The target is the endoribonuclease YbeY from a Gammaproteobacteria bacterium.

Target sequence: MKVKVEISDHSTGHWVPNDKLCRNWIEHAMRGANRESPVTVSLCFVDAGESEQLNRRYRDRQYPADVLSFPSAMPAALREQLDSEPLGDIVVCAELAQREALSRDKPVDHHWAHLVIHGCLHLLGYDHAAHKDAADMEKIEIEILRNLGIPDPYLVS

Starting minibinder sequence: MTEEEKEMKEIAEGMSYVDLMILERQLIRTLRLMDPDDPENREKRKLIEAVLKIVESLLEERQ

A model of the two together, with the target as the first chain:
Amino acid sequence: MKVKVEISDHSTGHWVPNDKLCRNWIEHAMRGANRESPVTVSLCFVDAGESEQLNRRYRDRQYPADVLSFPSAMPAALREQLDSEPLGDIVVCAELAQREALSRDKPVDHHWAHLVIHGCLHLLGYDHAAHKDAADMEKIEIEILRNLGIPDPYLVS
Amino acid sequence: MTEEEKEMKEIAEGMSYVDLMILERQLIRTLRLMDPDDPENREKRKLIEAVLKIVESLLEERQ
Repeated sequence: MKVKVEISDHSTGHWVPNDKLCRNWIEHAMRGANRESPVTVSLCFVDAGESEQLNRRYRDRQYPADVLSFPSAMPAALREQLDSEPLGDIVVCAELAQREALSRDKPVDHHWAHLVIHGCLHLLGYDHAAHKDAADMEKIEIEILRNLGIPDPYLVS
Repeated sequence: MTEEEKEMKEIAEGMSYVDLMILERQLIRTLRLMDPDDPENREKRKLIEAVLKIVESLLEERQ
């Protein structure tokens, strides 16, 4: 399985993962979703201002989001001509990711892994809007994170 | 305009404004990542550039 991750870092002052961590997390997400074909993913790290701007422009919401996912809109006829399937964009707000990890008493890299994997599953077509779909997505997330040695993020202590 | 380009135009005309914005970014990225010196990419790049132009025109019309 071949995963290409294009990383753009627009953030300042907060921890962000390196390329190797990001690729490893996305590879585990692909395996957990039973996807083996070559893919390309765009991963962008932003601050709260840019996250809010993207959320407003693309989702009509006036607040920052910890993670935003934009699945590929490329028509199938065009995708067929590419060597690697473009899955889309994952945008993580580094400030919110760090703040949330601290508030939940989690290692920042564990929380980042959850956000990136969550975003990747959205690009693969998982949707947690319906109750049934949310339970299936969380189940897959827990298993992927477990294989990475990361505790279940949905447990309340 | 080729038949393939006409098909892409029809598909793009049916897309939402938000999906067109997403597609525009993805087309630009795809062109950036393609090796321009690879002869296999010459015709693919032409099609992608044509579709990008269609998408940009539609976004301008709908603003």

All structures and outcomes here come from computed predictions of the interface, and no affinity was measured.

The first variant changed glutamate 4 to aspartate in the binder's first helix. Bottom line: predicted binding was essentially unaffected. Glu4 had hydrogen-bonded to the target's Gln81, which the shorter Asp4 only grazed. That bond apparently contributed little, and the starting design remained the running best.

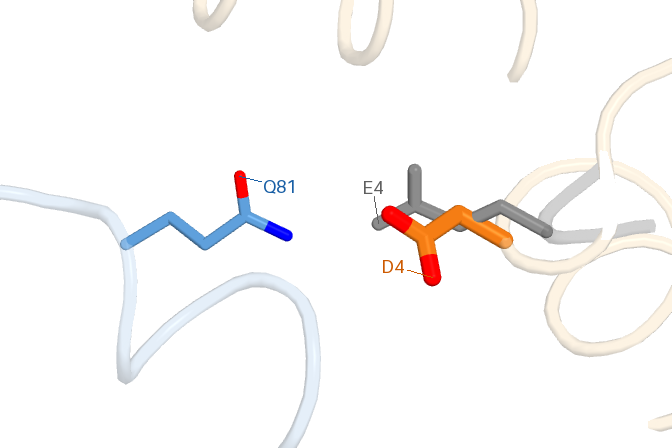
Glutamate 4 to aspartate beside the target's Gln81, with the old side chain in gray, the new one in orange and target residues in blue. These views use one predicted model apiece and draw its polar contacts as dashes; the text counts only contacts that most of the models share.

Next came aspartate 19 to phenylalanine and isoleucine 22 to leucine, both in helix 2. Under this pair, the modelled interface became weaker. Position 19 hardly reached the target's Ala73 with either side chain. Leu22 kept isoleucine's packing on the target's Tyr58 and Phe70 but lost Ala73, and the binder's Gln26 lost its hydrogen bond to Ser72. Isoleucine's branching may fit this spot better, though either mutation could have been responsible. Neither was kept.

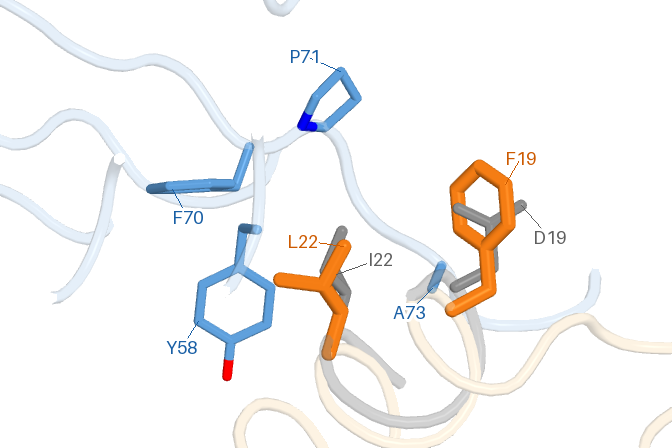
Isoleucine 22 to leucine and aspartate 19 to phenylalanine, with the target's Tyr58, Phe70, Pro71 and Ala73.

For leucine 27 to tyrosine, also in helix 2, predicted binding was far lower. Leu27 had made only glancing contact with the target's Met74 and Leu78. The variant could not be placed reliably on the target, so there were no new contacts to interpret. Perhaps the ring was too large for the space. It was discarded.

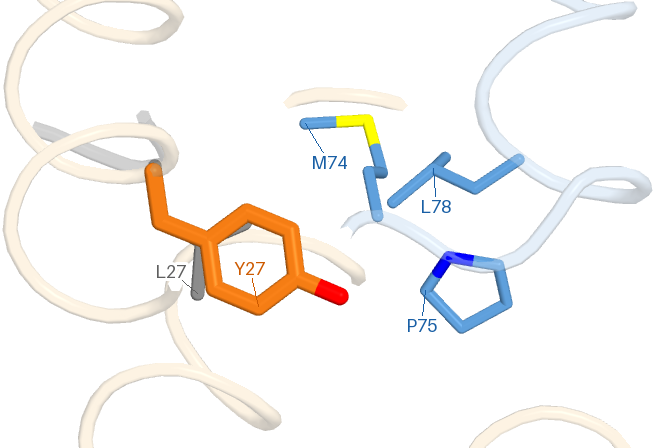
Leucine 27 to tyrosine near the target's Met74, Pro75 and Leu78.

Another helix 2 variant combined isoleucine 22 to methionine, leucine 23 to valine and arginine 29 to serine. Its predicted affinity went down. Met22 lost the target's Ala73, while the shorter Val23 kept Ala73 but no longer reached Met74 or Pro75. Ser29 hydrogen-bonded to the target's Glu6, giving up arginine's salt bridges to Glu6 and Asp89. Small gains elsewhere evidently did not compensate. The blame could not be divided, and the set was dropped.

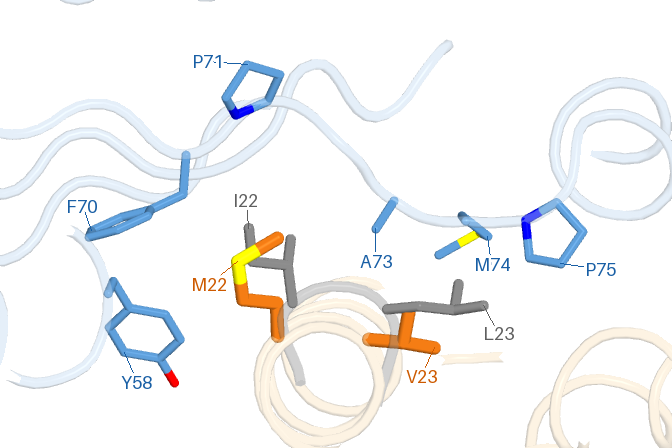
Isoleucine 22 to methionine and leucine 23 to valine, with the target's Tyr58, Phe70 and Ala73 to Pro75.

Glutamine 26 to alanine in helix 2 was paired with glutamate 40 to lysine in helix 3. The computed verdict was beneficial. Ala26 gave up glutamine's hydrogen bonds to the target's Ser72 and the Ala73 backbone, and position 40 had no lasting contact either way. However, the binder's Ile22, Leu27 and Leu33 gained packing on the target's Ser72, Met74 and Thr40, respectively, although Ile48 lost Leu78. The helix may have settled differently, but neither mutation was tested alone. This became the running best.

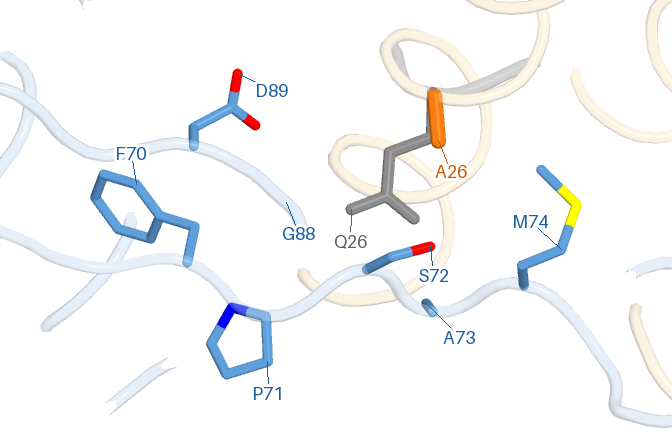
Glutamine 26 to alanine, with the target's Phe70 to Met74, Gly88 and Asp89.

The short version for methionine 8 to tryptophan, in helix 1: likely worse binding. Met8 had rested on the target's Pro75. Trp8 added Ala77 and Leu78, and the binder's Ile48 regained Leu78. Those extra contacts did not explain the decline, a reminder that touching more surface need not mean fitting better. Methionine stayed.

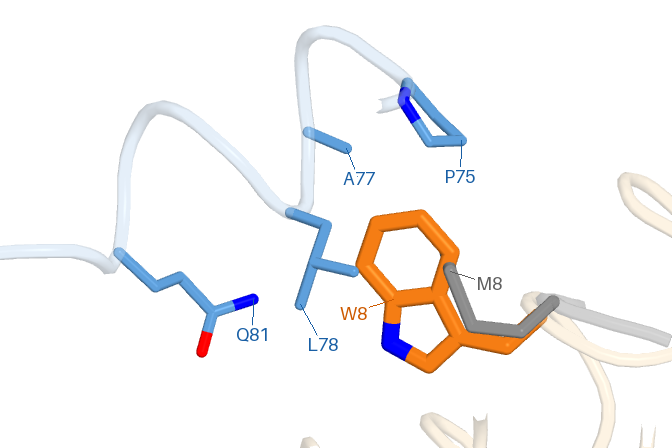
Methionine 8 to tryptophan, with the target's Pro75, Ala77, Leu78 and Gln81.

Methionine 15 to threonine, in the loop after helix 1, came with methionine 21 to phenylalanine and alanine 26 to asparagine. Bottom line: binding was predicted to be about the same. Thr15 lost a faint contact with the target's Ala73, and Phe21 only skimmed Arg57 and Tyr58, where methionine had packed. Asn26 packed on the target's Ser72 and hydrogen-bonded to its backbone. Gains and losses may have cancelled, and none of these was carried forward.

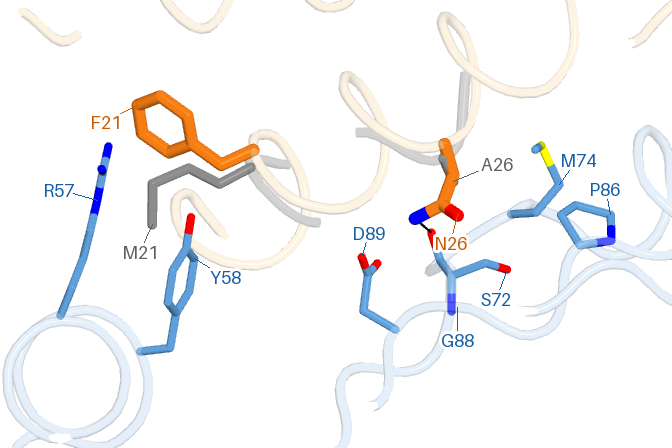
Alanine 26 to asparagine and methionine 21 to phenylalanine, with target residues including Arg57, Tyr58, Ser72 and Asp89.

Under methionine 15 to tyrosine, arginine 25 to phenylalanine and alanine 26 to glutamine, the predicted interface became stronger. Tyr15 packed on the target's Ala73 and hydrogen-bonded to its backbone. In helix 2, Phe25 traded a salt bridge with the target's Asp89 for packing on Tyr58, Phe70 and Asp89.

Glutamine returned to position 26 with a different set of bonds, now to the backbone of the target's Phe70, Pro71 and Ala73 and to Asp89. Its amide can both donate and accept hydrogen bonds, which suits exposed backbone, and its value may depend on its neighbours. The binder's Thr30 also moved from the target's Leu82 to Met74. This variant alone could not apportion the credit, and all three mutations entered the running best.

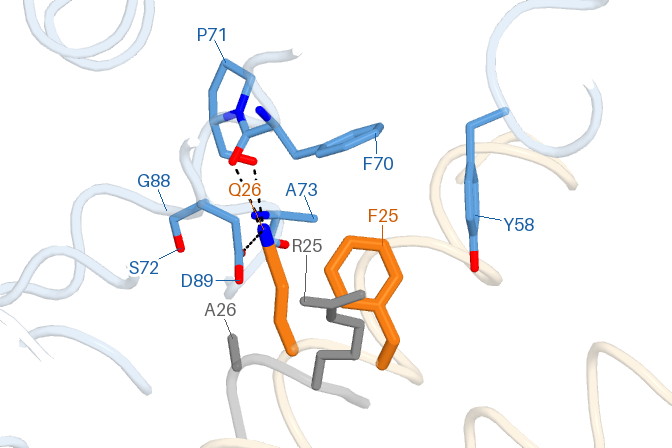
Alanine 26 to glutamine and arginine 25 to phenylalanine, with the target's Tyr58, Phe70 to Ala73, Gly88 and Asp89.

For phenylalanine 25 to methionine, computed binding held steady. Met25 merely brushed the target's Asp89 and lost the ring's packing on Tyr58 and Phe70. That suggested the aromatic contact was not essential to the preceding gain. The running best kept Phe25.

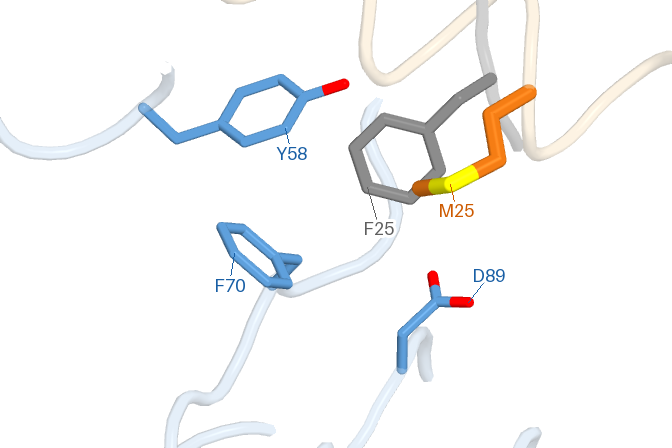
Phenylalanine 25 to methionine, with the target's Tyr58, Phe70 and Asp89.

Phenylalanine 25 to methionine was then combined with aspartate 35 to serine, in the loop after helix 2. Predicted affinity stayed about the same. This time Met25 did pack on the target's Tyr58 and Phe70, while position 35 made no consistent contact before or after. Similar outcomes with and without that packing pointed to some latitude at position 25. Neither mutation was adopted.

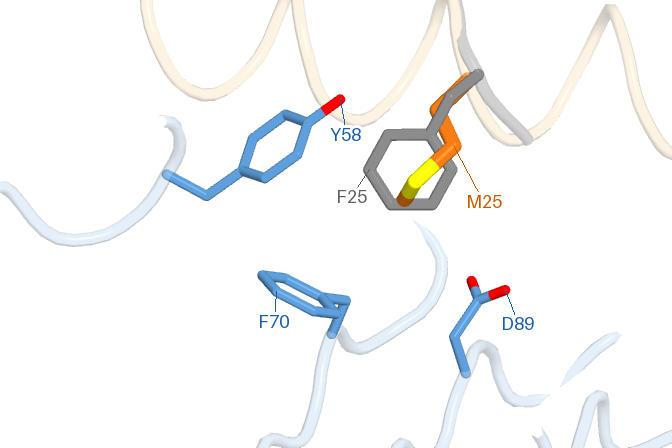
Phenylalanine 25 to methionine in the variant with Ser35, beside the target's Tyr58, Phe70 and Asp89.

The binder's tyrosine 15 to phenylalanine was assessed alone, and the predicted effect was detrimental. Phe15 still packed on the target's Ala73 but could not hydrogen-bond to its backbone. Since the side chains differ only by a hydroxyl, this was good evidence that the bond mattered in the model. Tyr15 stayed.

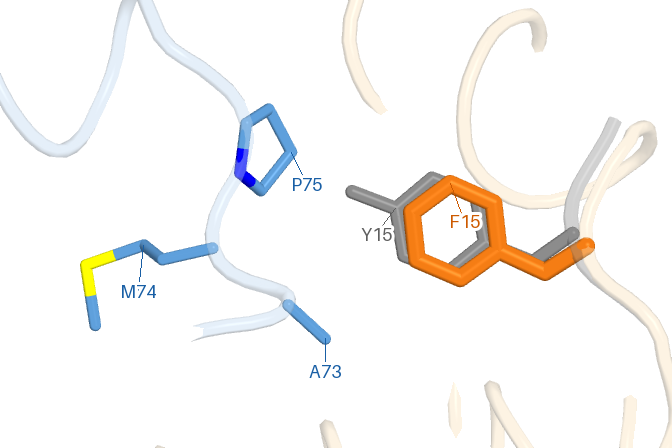
Tyrosine 15 to phenylalanine, with the target's Ala73, Met74 and Pro75.

Phenylalanine 25 to tyrosine was tried with two helix 3 mutations, lysine 44 to histidine and leucine 47 to arginine. In short: likely much worse binding. Tyr25 kept only slight contact with the target's Tyr58 and Asp89. His44 packed on Gln81 in place of lysine's salt bridge to Asp83, and Arg47 left Leu78 to hydrogen-bond with Gln81. The binder's Leu27 and Thr30 both lost the target's Met74. Losing a charge pair and hydrophobic cover together plausibly explained the drop, and the set was discarded.

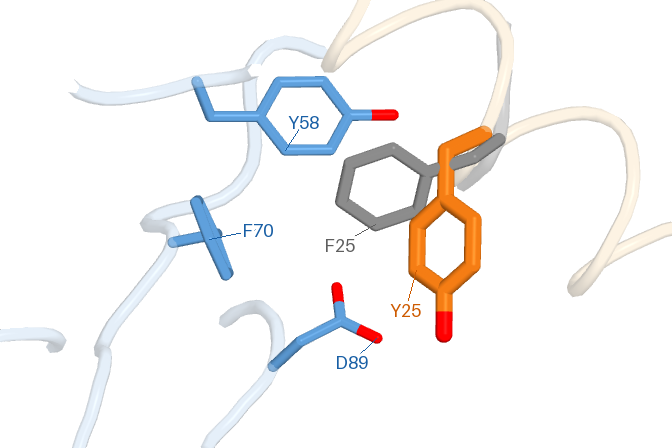
Phenylalanine 25 to tyrosine, with the target's Tyr58, Phe70 and Asp89.

Bottom line on arginine 29 to methionine: much poorer predicted binding. Arg29 had packed on and hydrogen-bonded to the target's Ser42 while forming a salt bridge with Asp89. Met29 is long but uncharged, and it scarcely touched Ser8, Ser42 or Asp89. A new salt bridge from the binder's Glu24 to the target's Arg57 did not rescue it. This single mutation suggested that the polar, acidic patch needed arginine's charged tip, in line with the earlier decline of the variant containing Ser29. Arginine was retained.

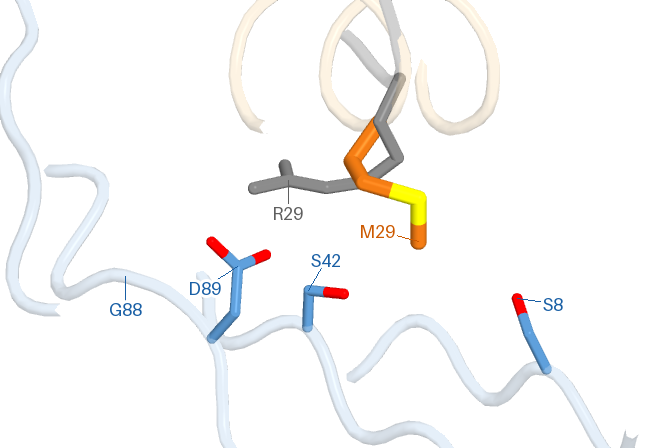
Arginine 29 to methionine, with the target's Ser8, Ser42, Gly88 and Asp89.

With tyrosine 15 to tryptophan and leucine 23 to serine, the modelled interface became far weaker. Trp15 spread across the target's Ala73, Met74 and Pro75 but lost the backbone hydrogen bond. Ser23 made its own bond to the Ala73 backbone, yet both it and the binder's Thr30 lost Met74. A small polar residue was probably a poor cover for that hydrophobic side chain, though the loss of Tyr15 could also have contributed. Neither mutation was kept.

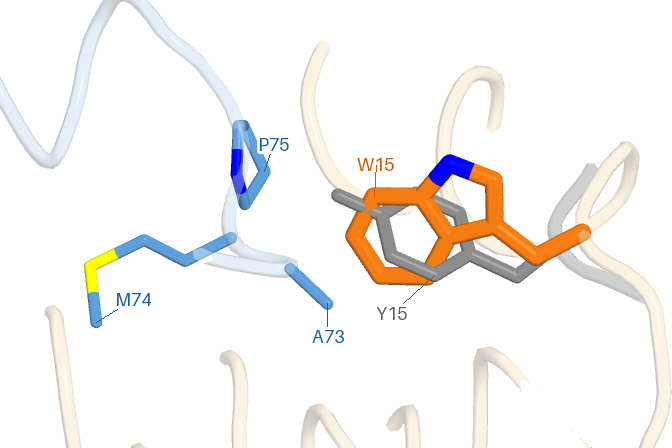
Tyrosine 15 to tryptophan, with the target's Ala73, Met74 and Pro75.

For glutamate 4 to methionine, leucine 27 to phenylalanine and leucine 47 to aspartate, expected binding was much lower. Met4 lost the hydrogen bond to the target's Gln81. Phe27 packed on Met74 and Leu78, but the binder's Thr30 lost Met74. Asp47 replaced leucine's packing on Leu78 with a charged group that hardly reached it. Crowding at 27 would fit the tyrosine result, and charge at 47 would fit the variant with Arg47, but neither cause was isolated. The running best was unchanged.

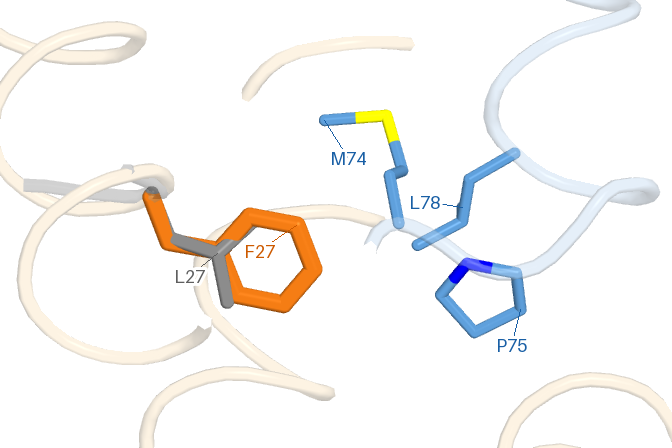
Leucine 27 to phenylalanine, with the target's Met74, Pro75 and Leu78.

Glutamate 4 to aspartate was paired with glutamate 7 to methionine in helix 1. Predicted affinity showed no real change. Asp4 again gave up the hydrogen bond to the target's Gln81, and position 7 only grazed Ala77 with either side chain. Both glutamates seemed peripheral, and the variant was set aside.

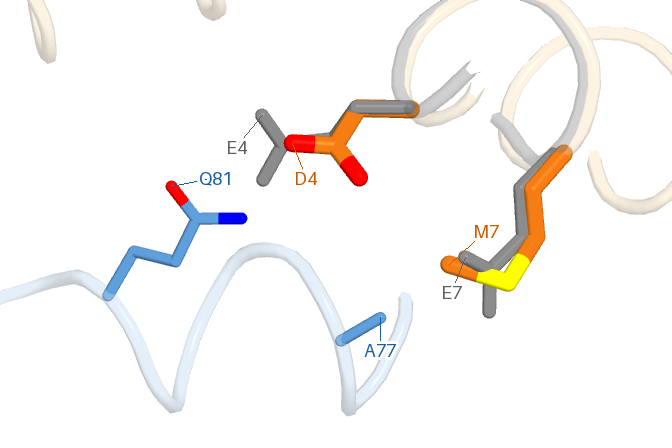
Glutamate 4 to aspartate and glutamate 7 to methionine, with the target's Ala77 and Gln81.

Glutamate 4 to tyrosine was assessed alone, and the computed verdict was beneficial. Tyr4 lost the Gln81 hydrogen bond and only lightly touched the target's Leu78, so its own contacts did not explain the gain. Elsewhere, the binder's Leu23 regained the target's Pro75, Leu47 shifted from Leu78 to Gln81, and Val51 began packing on Leu78. The ring may have helped indirectly by changing how the helices sat. This variant became the running best.

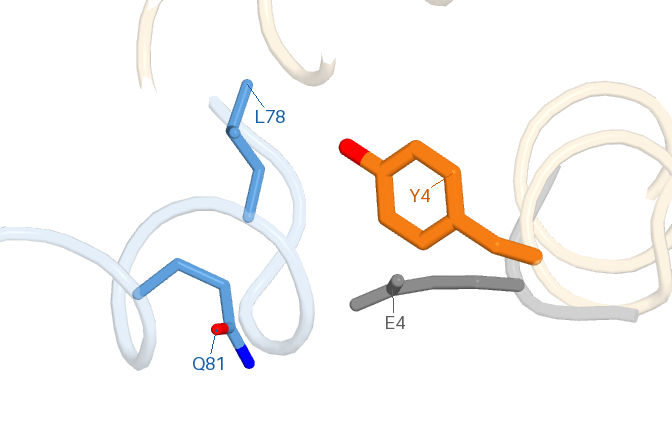
Glutamate 4 to tyrosine, with the target's Leu78 and Gln81.

That was the best design overall, with a confidently modelled interface and far better predicted binding than the start. It carried glutamate 4 to tyrosine, methionine 15 to tyrosine, arginine 25 to phenylalanine and glutamate 40 to lysine, with position 26 back at glutamine.

Final sequence: MTEYEKEMKEIAEGYSYVDLMILEFQLIRTLRLMDPDDPKNREKRKLIEAVLKIVESLLEERQ

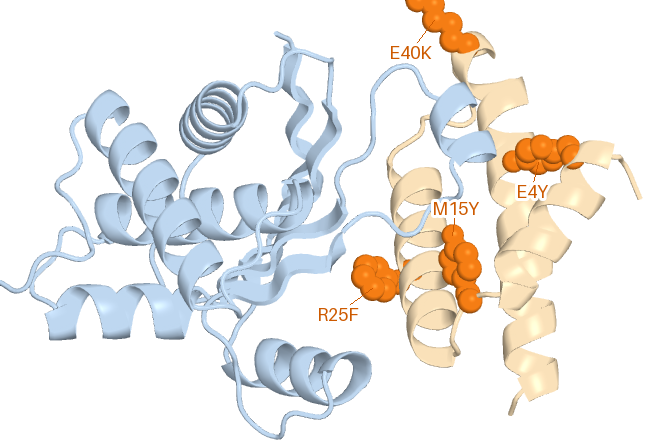
The final complex, with the target in pale blue, the binder in pale orange and side chains that differ from the start as orange spheres.

The predictions favored a binder whose second helix carried most of the interface, with well-placed polar anchors. The clearest were Arg29, against the target's Ser42 and Asp89, and the loop residue Tyr15, whose hydroxyl reached the Ala73 backbone. Gln26 bonded to the backbone of the same stretch and Lys44 paired with the target's Asp83, though neither was tested alone.

Around those anchors, the favored designs used mostly medium-sized hydrophobic side chains. The binder's Met21 and Ile22 covered the target's Tyr58 region, with Phe25 alongside and methionine an acceptable substitute. Leu23, Leu27 and Thr30 covered the target's Met74, Met8 and Ile11 lay on Pro75, and Leu47, Ile48 and Val51 met Leu78 and Gln81. Tyrosine was preferred at binder position 4, probably for indirect reasons.

The predictions argued against removing the charge at binder position 29 or the hydroxyl at 15, and against tryptophan at 8 or tyrosine at 27. On weaker evidence from combined mutations, they also disfavored phenylalanine at 27, replacing Ile22, shrinking Leu23 and putting a charge at 47.